# Reading a nanobody interface with Virgibacillus acylphosphatase

The starting design was a 116-residue nanobody (VHH), modelled against a helix of Virgibacillus acylphosphatase and the loop and strand that follow it.

Target sequence: MITNIMVSGIVQGVGFRYATKQRAEVLNLKGYATNNADGTVSIRVDGENEQIQRFITEITNNPTQFGRVDHIDVSTINTKEDYHGFSIK

Starting binder sequence: QVQLQESGGGLVQAGGSLRLSCVASGRISSSTAVVWFRQAPGKERKFVAAIRGSTTLYAESVKGRFTISRDNAKNTVHLQMNSLKPEDTAVYYCHSFDRSLDEHYWGKGTQVTVSS

Here is the predicted structure of the unmutated complex.
């Protein structure tokens, strides 16, 4: 199962996707982060459950110096996609 | 260094309420997120709710039934669980991350059992 995270706040134009990618790589997680037209960021992440829990807590804390996380929506999706590392789309 | 301790679990009938507490043994800034996860029997831990400063976040399955709050004077986070269902049966864990120290802190969990 893939963890899907939708993040809103001041999350575009502040290095949020890049900071998110760095944390995902440290935690050995695969997936991607992408900006949405409405100003939110969508994140998909796959890996060990404990590392995903750590990742969620880190995102909730805001991984950037200048951004702000106002809301996250965490869900599980059933997909057959196989991610090769963590990318920015 | 920081230890988290959950309490307030127990056995309750469906439709009932429980209030969980997460007490930190060391200082945790109010701007640091505290996140509740739960682990049902035979399942992986899943996100339940989080609080960071005044911002609260909830899993869709608990929205409207659970309320997370923080008492900074007591270094404690609470999870008020109302309208409990058998599906809420799990061990509940609180978790925190200190960004400046790059350290994660877990509690040992508290059992919540909701009987029909």
């Amino acid at each position: 199962m893939i963890t899907n995270i939708m993040v809103s706040g001041i999350v575009q134009g502040v290095g949020f996707r890049y900071a998110t990618k760095q944390r995902a790589e440290v935690l050995n997680l695969k997936g991607y982060a992408t900006n949405n037209a409405d100003g939110t960021v969508s994140i998909r992440v796959d890996g060990e459950n404990e590392q995903i829990q750590r990742f969620i807590t880190e995102i909730t804390n805001n991984p950037t110096q200048f951004g702000r996380v106002d809301h996250i929506d965490v869900s599980t999706i059933n997909t057959k996609e196989d991610y090769h590392g963590f990318s920015i789309k | 260094q920081v230890q988290l301790q959950e309490s307030g679990g127990g056995l309750v009938q469906a439709g009932g309420s429980l209030r969980l507490s997460c007490v930190a043994s060391g200082r945790i800034s109010s701007s640091t997120a505290v996140v509740w996860f739960r682990q049902a029997p035979g399942k992986e831990r899943k996100f339940v709710a989080a609080i960071r400063g005044s911002t609260t976040l909830y899993a869709e399955s608990v929205k409207g039934r659970f309320t997370i709050s923080r008492d900074n004077a007591k270094n404690t986070v609470h999870l008020q669980m109302n309208s409990l269902k058998p599906e809420d049966t799990a061990v509940y864990y609180c978790h925190s991350f200190d960004r400046s120290l790059d350290e994660h802190y877990w509690g040992k969990g508290t059992q919540v059992t909701v009987s029909s």

None of these binders was made or assayed, so all structures and binding effects are predictions. Numbering runs sequentially along each chain and follows no antibody scheme.

The binder's framework residues F37, E44, R45, F47 and W106 covered the target's N49, Q53, I56 and V74. In CDR1, A33 and V35 lay against target T57, T60 and N61, while CDR2 reached the target stretch from V69 to I72. CDR3 followed the target helix past R54 and E58 to the N62–T64 loop, and its D102 formed a salt bridge with target R23.

Each design was made from, and compared with, the best one so far, called the parent.

## 1. L57P, S96G, F97D and R99N

In silico, combining L57P, S96G, F97D and R99N lowered affinity sharply. In the parent, binder L57 had rested on target H71 and I72, and binder S96 had grazed target T57. Binder F97 had covered target E58, and binder R99 had hydrogen-bonded to the target's loop backbone.

The variant could not be placed reliably, so its contacts were unknown. An aspartate near target E58 may have been repelled, and proline and glycine can disturb backbone shape, but no single replacement could be blamed. The parent was kept.

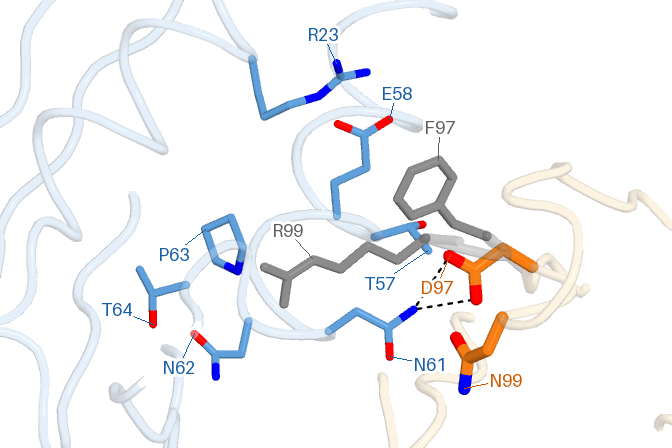
F97D and R99N near target E58 and N61–T64, with old side chains gray, new ones orange and target residues blue. In every panel, a dashed line is a polar contact in that particular model; the text goes by what most predictions agree on, which may be fewer bonds.

## 2. S54R

Binding-wise, the S54R variant was predicted to be essentially unchanged. Neither serine nor arginine at this CDR2 position made a lasting contact with the target, so the added charge apparently had no partner. The parent stayed.

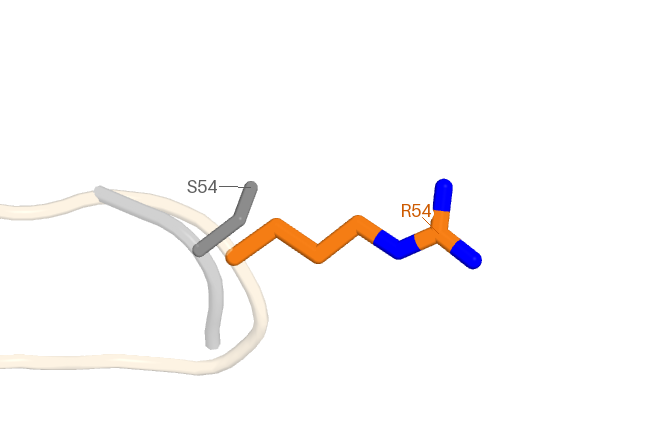
S54R, with no target residue close enough to be drawn.

## 3. S54R, T55F, L57G and R99K

The computed change in binding for S54R, T55F, L57G and R99K together was an increase. Binder T55 had touched only target D70, whereas phenylalanine also reached T60, H71 and I72. Glycine at binder position 57 gave up the leucine's packing and merely brushed target I72. Binder K99 kept the hydrogen bonds to the backbone of target N62 and T64, but not P63, and binder R54 remained out of steady contact.

The ring's wider coverage plausibly helped, although T55F was not tried alone. This design became the parent.

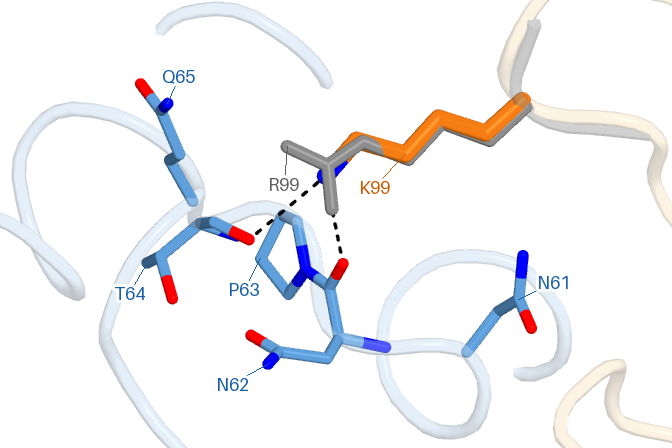
R99K beside target residues N61 to Q65.

## 4. F97V

In silico, F97V lowered affinity for the target. The CDR3 phenylalanine had lain against target E58 and made a backbone hydrogen bond to N61. Valine instead touched target T57 and N61, without that bond. Binder K99 also lost its bond to target T64, while binder T56 gained a backbone hydrogen bond to target H71.

A short, branched side chain probably could not cover target E58 as a ring did. The replacement was dropped.

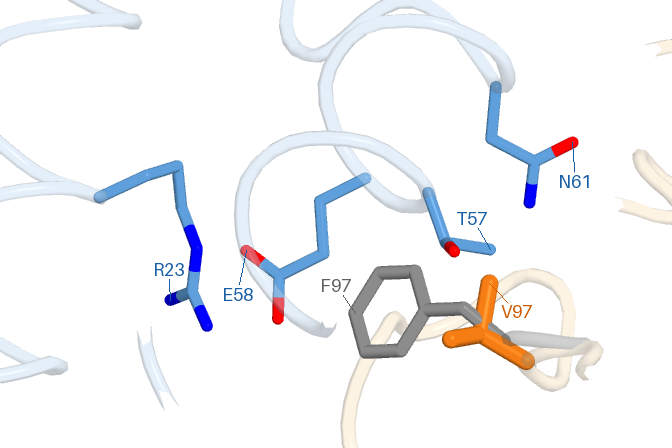
F97V among target R23, T57, E58 and N61.

## 5. H104R

Predicted binding was impaired in the H104R variant. Histidine in CDR3 had contacted target R54 and E58 and hydrogen-bonded to the latter. Arginine formed a salt bridge with E58 but brought its positive charge close to target R54.

Other contacts shifted too: binder F47, A50 and T56 gained interactions, while F37, E44 and R45 lost some. Repulsion and this rearrangement may have outweighed the salt bridge, a reminder to check every neighbour of a new charge. The parent was retained.

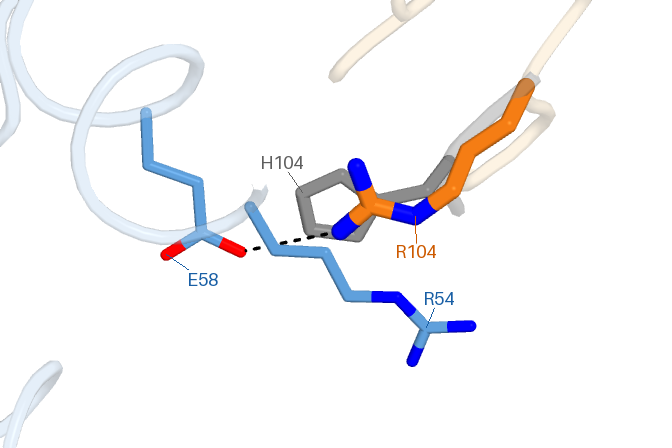
H104R beside target R54 and E58.

## 6. F97W

For F97W, the modelled change in binding was an increase. Tryptophan preserved the contact with target E58 and also leaned on N61, and binder K99 came to rest against target P63. The backbone hydrogen bond from binder position 97 to target N61 disappeared.

Valine had lost that bond too, with the opposite outcome, so the likelier difference was an aromatic surface broad enough to span target E58 and N61. F97W was carried forward.

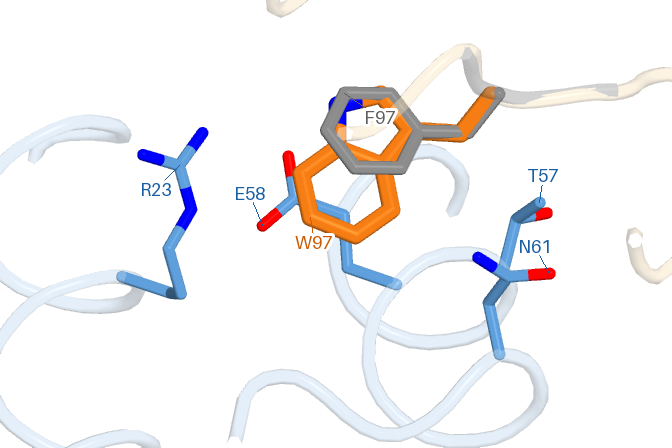
F97W with target R23, T57, E58 and N61.

## 7. F55K

In silico, F55K left affinity about where it was. Lysine gave up the ring's contacts with target T60, H71 and I72, but stayed against D70 and formed a salt bridge with it. Binder T56 gained a backbone hydrogen bond to target H71. The polar gains seemed to balance the lost packing, and the parent kept its phenylalanine.

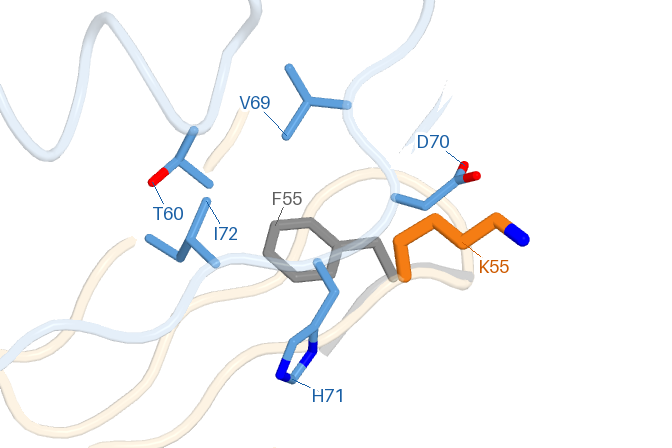
F55K near target T60 and V69–I72.

## 8. A33F

Binding-wise, the A33F variant was predicted to be severely impaired. The CDR1 alanine had sat against target T60 and N61, with a backbone hydrogen bond to N61. Phenylalanine added a contact with target T57 but lost that bond. The hydrogen bond between binder E44 and target N49 also went, although binder T56 gained one to target H71.

The ring was probably too bulky for a place where the binder's backbone approached the helix closely. Alanine stayed.

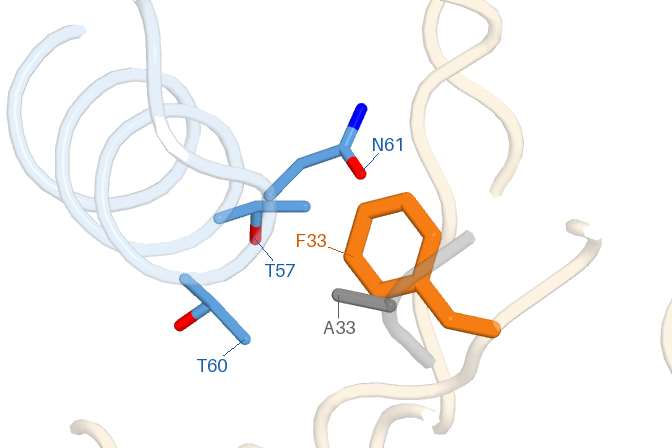
A33F beside target T57, T60 and N61.

## 9. F55L

The predicted effect of F55L on binding was an increase. Leucine remained against target D70 and H71, let go of T60 and I72, and picked up V69. Binder F47 also lost its contact with target I72.

Neither phenylalanine nor lysine had reached target V69, so a better fit against that nonpolar residue may have mattered more than wide coverage. This design became the parent.

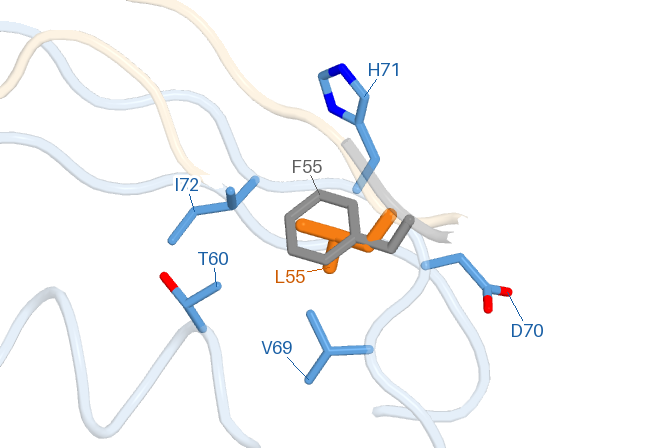
F55L among target T60, V69, D70, H71 and I72.

## 10. Y58I

In silico, Y58I made no appreciable difference to affinity. The binder's tyrosine had only skimmed target D73, and isoleucine only skimmed target I72. There appeared to be little to gain or lose at this edge of the site, and the parent stood.

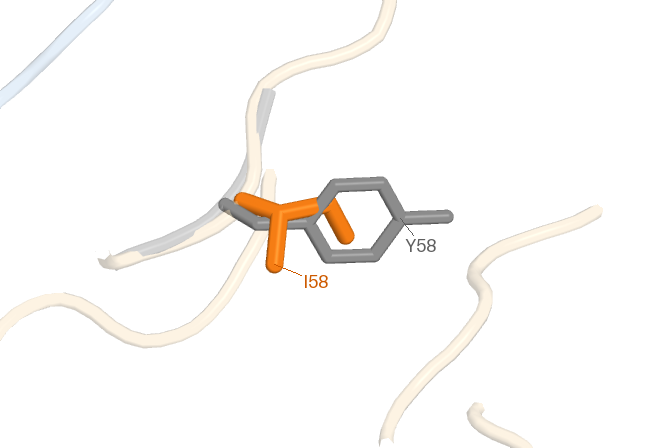
Y58I, with no target residue near enough to show.

## 11. S31M, G57A, D102F and H104V

With S31M, G57A, D102F and H104V, modelled binding was greatly impaired. Binder position 31 still just grazed target N61, and binder A57 settled against target I72. In CDR3, F102 had no stable contact, so the salt bridge to target R23 was gone, as was the like-charge approach to E58. Binder V104 touched target R54 but no longer engaged E58. Elsewhere, binder W97 gained a backbone hydrogen bond, while R45 and K99 lost interactions.

Stripping polar partners from the target's charged residues was a plausible cause, though the effects could not be separated. None of the replacements was kept.

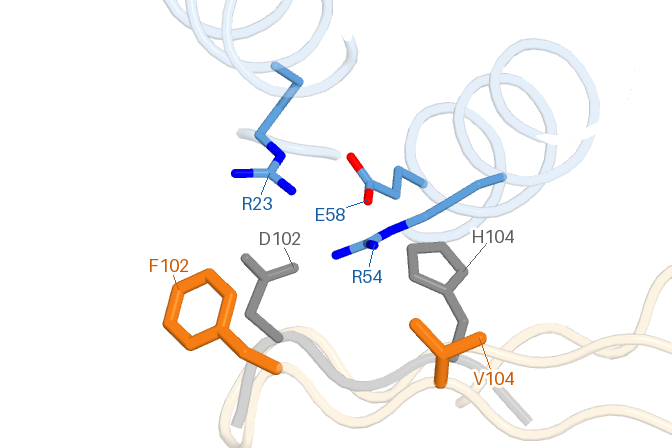
H104V and D102F near target R23, R54 and E58.

## 12. S31R

The computed change in binding for S31R was negligible. Like serine, arginine made only glancing contact with target N61. Binder T56 gained its backbone hydrogen bond to target H71, again with no evident net benefit. The parent was unchanged.

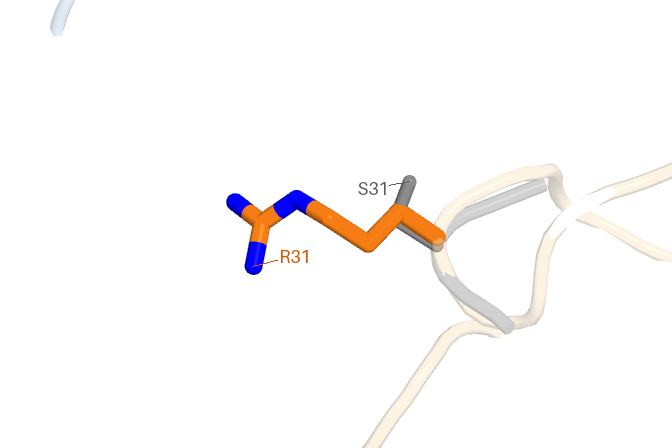
S31R, with no target residue within drawing distance.

## 13. G57E

In silico, G57E did not noticeably alter affinity. Where glycine had hardly met target I72, glutamate lay against H71 and I72 and hydrogen-bonded to H71 and the I72 backbone. Binder F47 regained target I72, but binder L55 lost target H71, and binder R45 lost its hydrogen bond to target Q53.

Those losses, with the cost of removing water from a carboxylate, may have cancelled the gains. Glycine was retained.

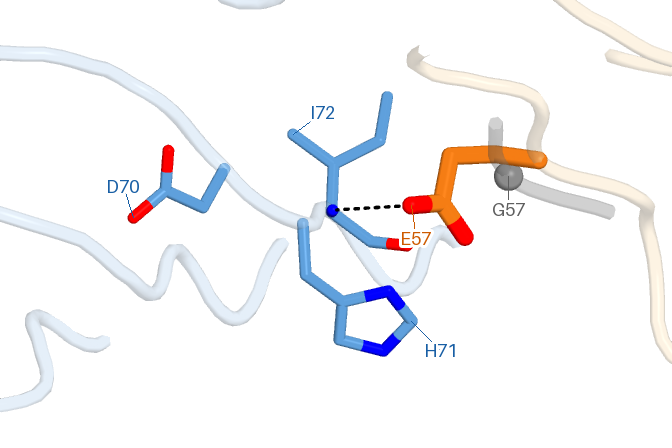
G57E beside target D70, H71 and I72.

## 14. S31T, R52E, H95R and D102S

The variant carrying S31T, R52E, H95R and D102S was predicted to bind far more weakly. Binder S31 had brushed target N61, and binder R52 had rested on it. Binder H95 had contacted target R54 and hydrogen-bonded to T57, while binder D102 had paired with target R23.

No dependable arrangement of the complex emerged, so new contacts could not explain the result. An arginine near target R54 and the removal of the salt bridge were both suspects. The parent was kept.

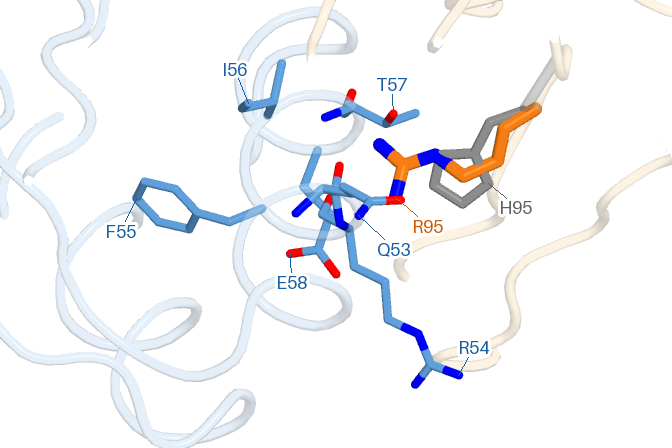
H95R, with the variant laid onto the parent's pose, near target residues Q53 to E58.

## 15. T32S, R52S, G57V and D102T

For T32S, R52S, G57V and D102T, the predicted change in binding was a large decrease. Binder position 32 remained marginal to target N61. Serine at binder position 52 only grazed target T60 and N61, whereas arginine had lain against N61. Binder V57 met target I72, but binder T102 had no lasting partner. Binder L55 also lost target V69 and D70, and binder K99 lost target P63.

Every design that replaced binder D102 fared much worse, suggesting that its salt bridge to target R23 mattered, but each carried other replacements too. This one was also discarded.

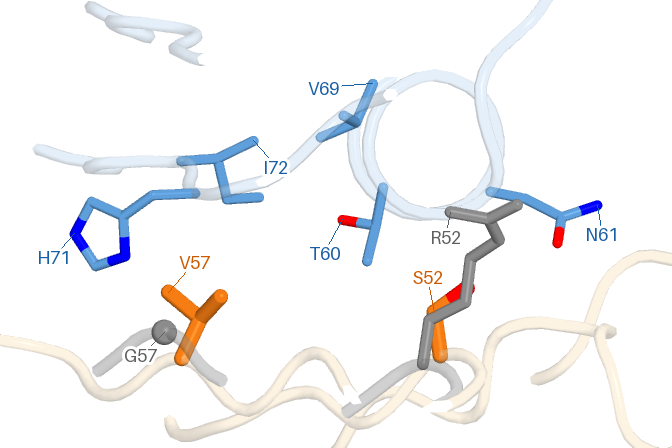
R52S and G57V near target T60, N61, V69, H71 and I72.

## 16. S31M

In silico, S31M alone left affinity much the same. Methionine, like serine and arginine, scarcely reached target N61, which made it an unlikely cause of the loss in design 11. The parent stayed.

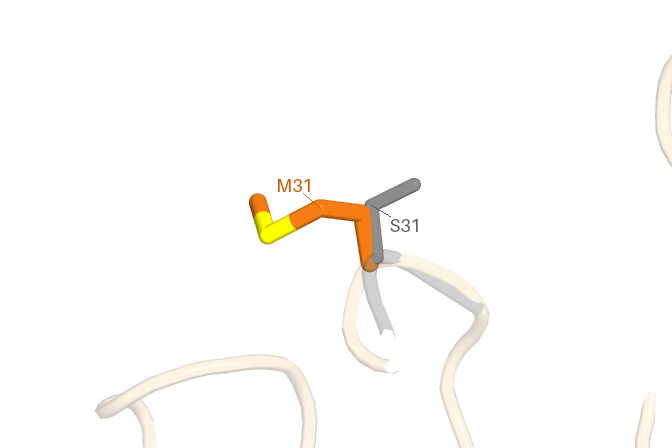
S31M, with no target residue close enough to appear.

## The resulting binder

Design 9 was the best overall, with a confidently modelled interface and predicted binding far better than at the start. Relative to the starting design, it carried S54R, T55L, L57G, F97W and R99K.

Final binder sequence: QVQLQESGGGLVQAGGSLRLSCVASGRISSSTAVVWFRQAPGKERKFVAAIRGRLTGYAESVKGRFTISRDNAKNTVHLQMNSLKPEDTAVYYCHSWDKSLDEHYWGKGTQVTVSS

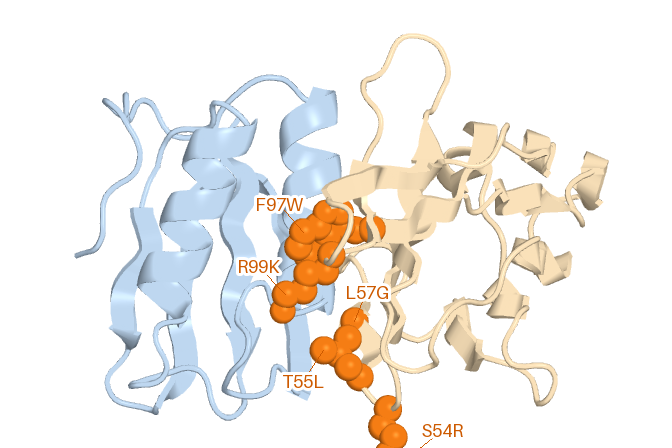
The whole final complex, with the target pale blue, the binder pale orange and side chains that differ from the start as orange spheres.

## What this target wants from a binder

The predictions most clearly favored a large aromatic residue at binder position 97, where tryptophan spanned target E58 and N61, and leucine at binder position 55, against target V69–H71. They also favored keeping the binder's small A33 against the helix and its H104 beside target R54 and E58.

Support for binder R52, H95 and the acidic D102 came only from combined replacements. At binder position 99, either lysine or arginine could hydrogen-bond to the target's loop backbone. Binder V35, F37, E44, R45, F47 and W106 supplied the remaining packing and hydrogen bonds but were never varied. Replacements at binder positions 31, 54 and 58, tried singly, made little difference.

The predictions argued against bulk at binder position 33, a short side chain at 97 and arginine at 104, and less certainly against losing the salt bridge to target R23. New hydrogen bonds and salt bridges did not by themselves improve predicted binding, and each had to be weighed against the contacts it displaced.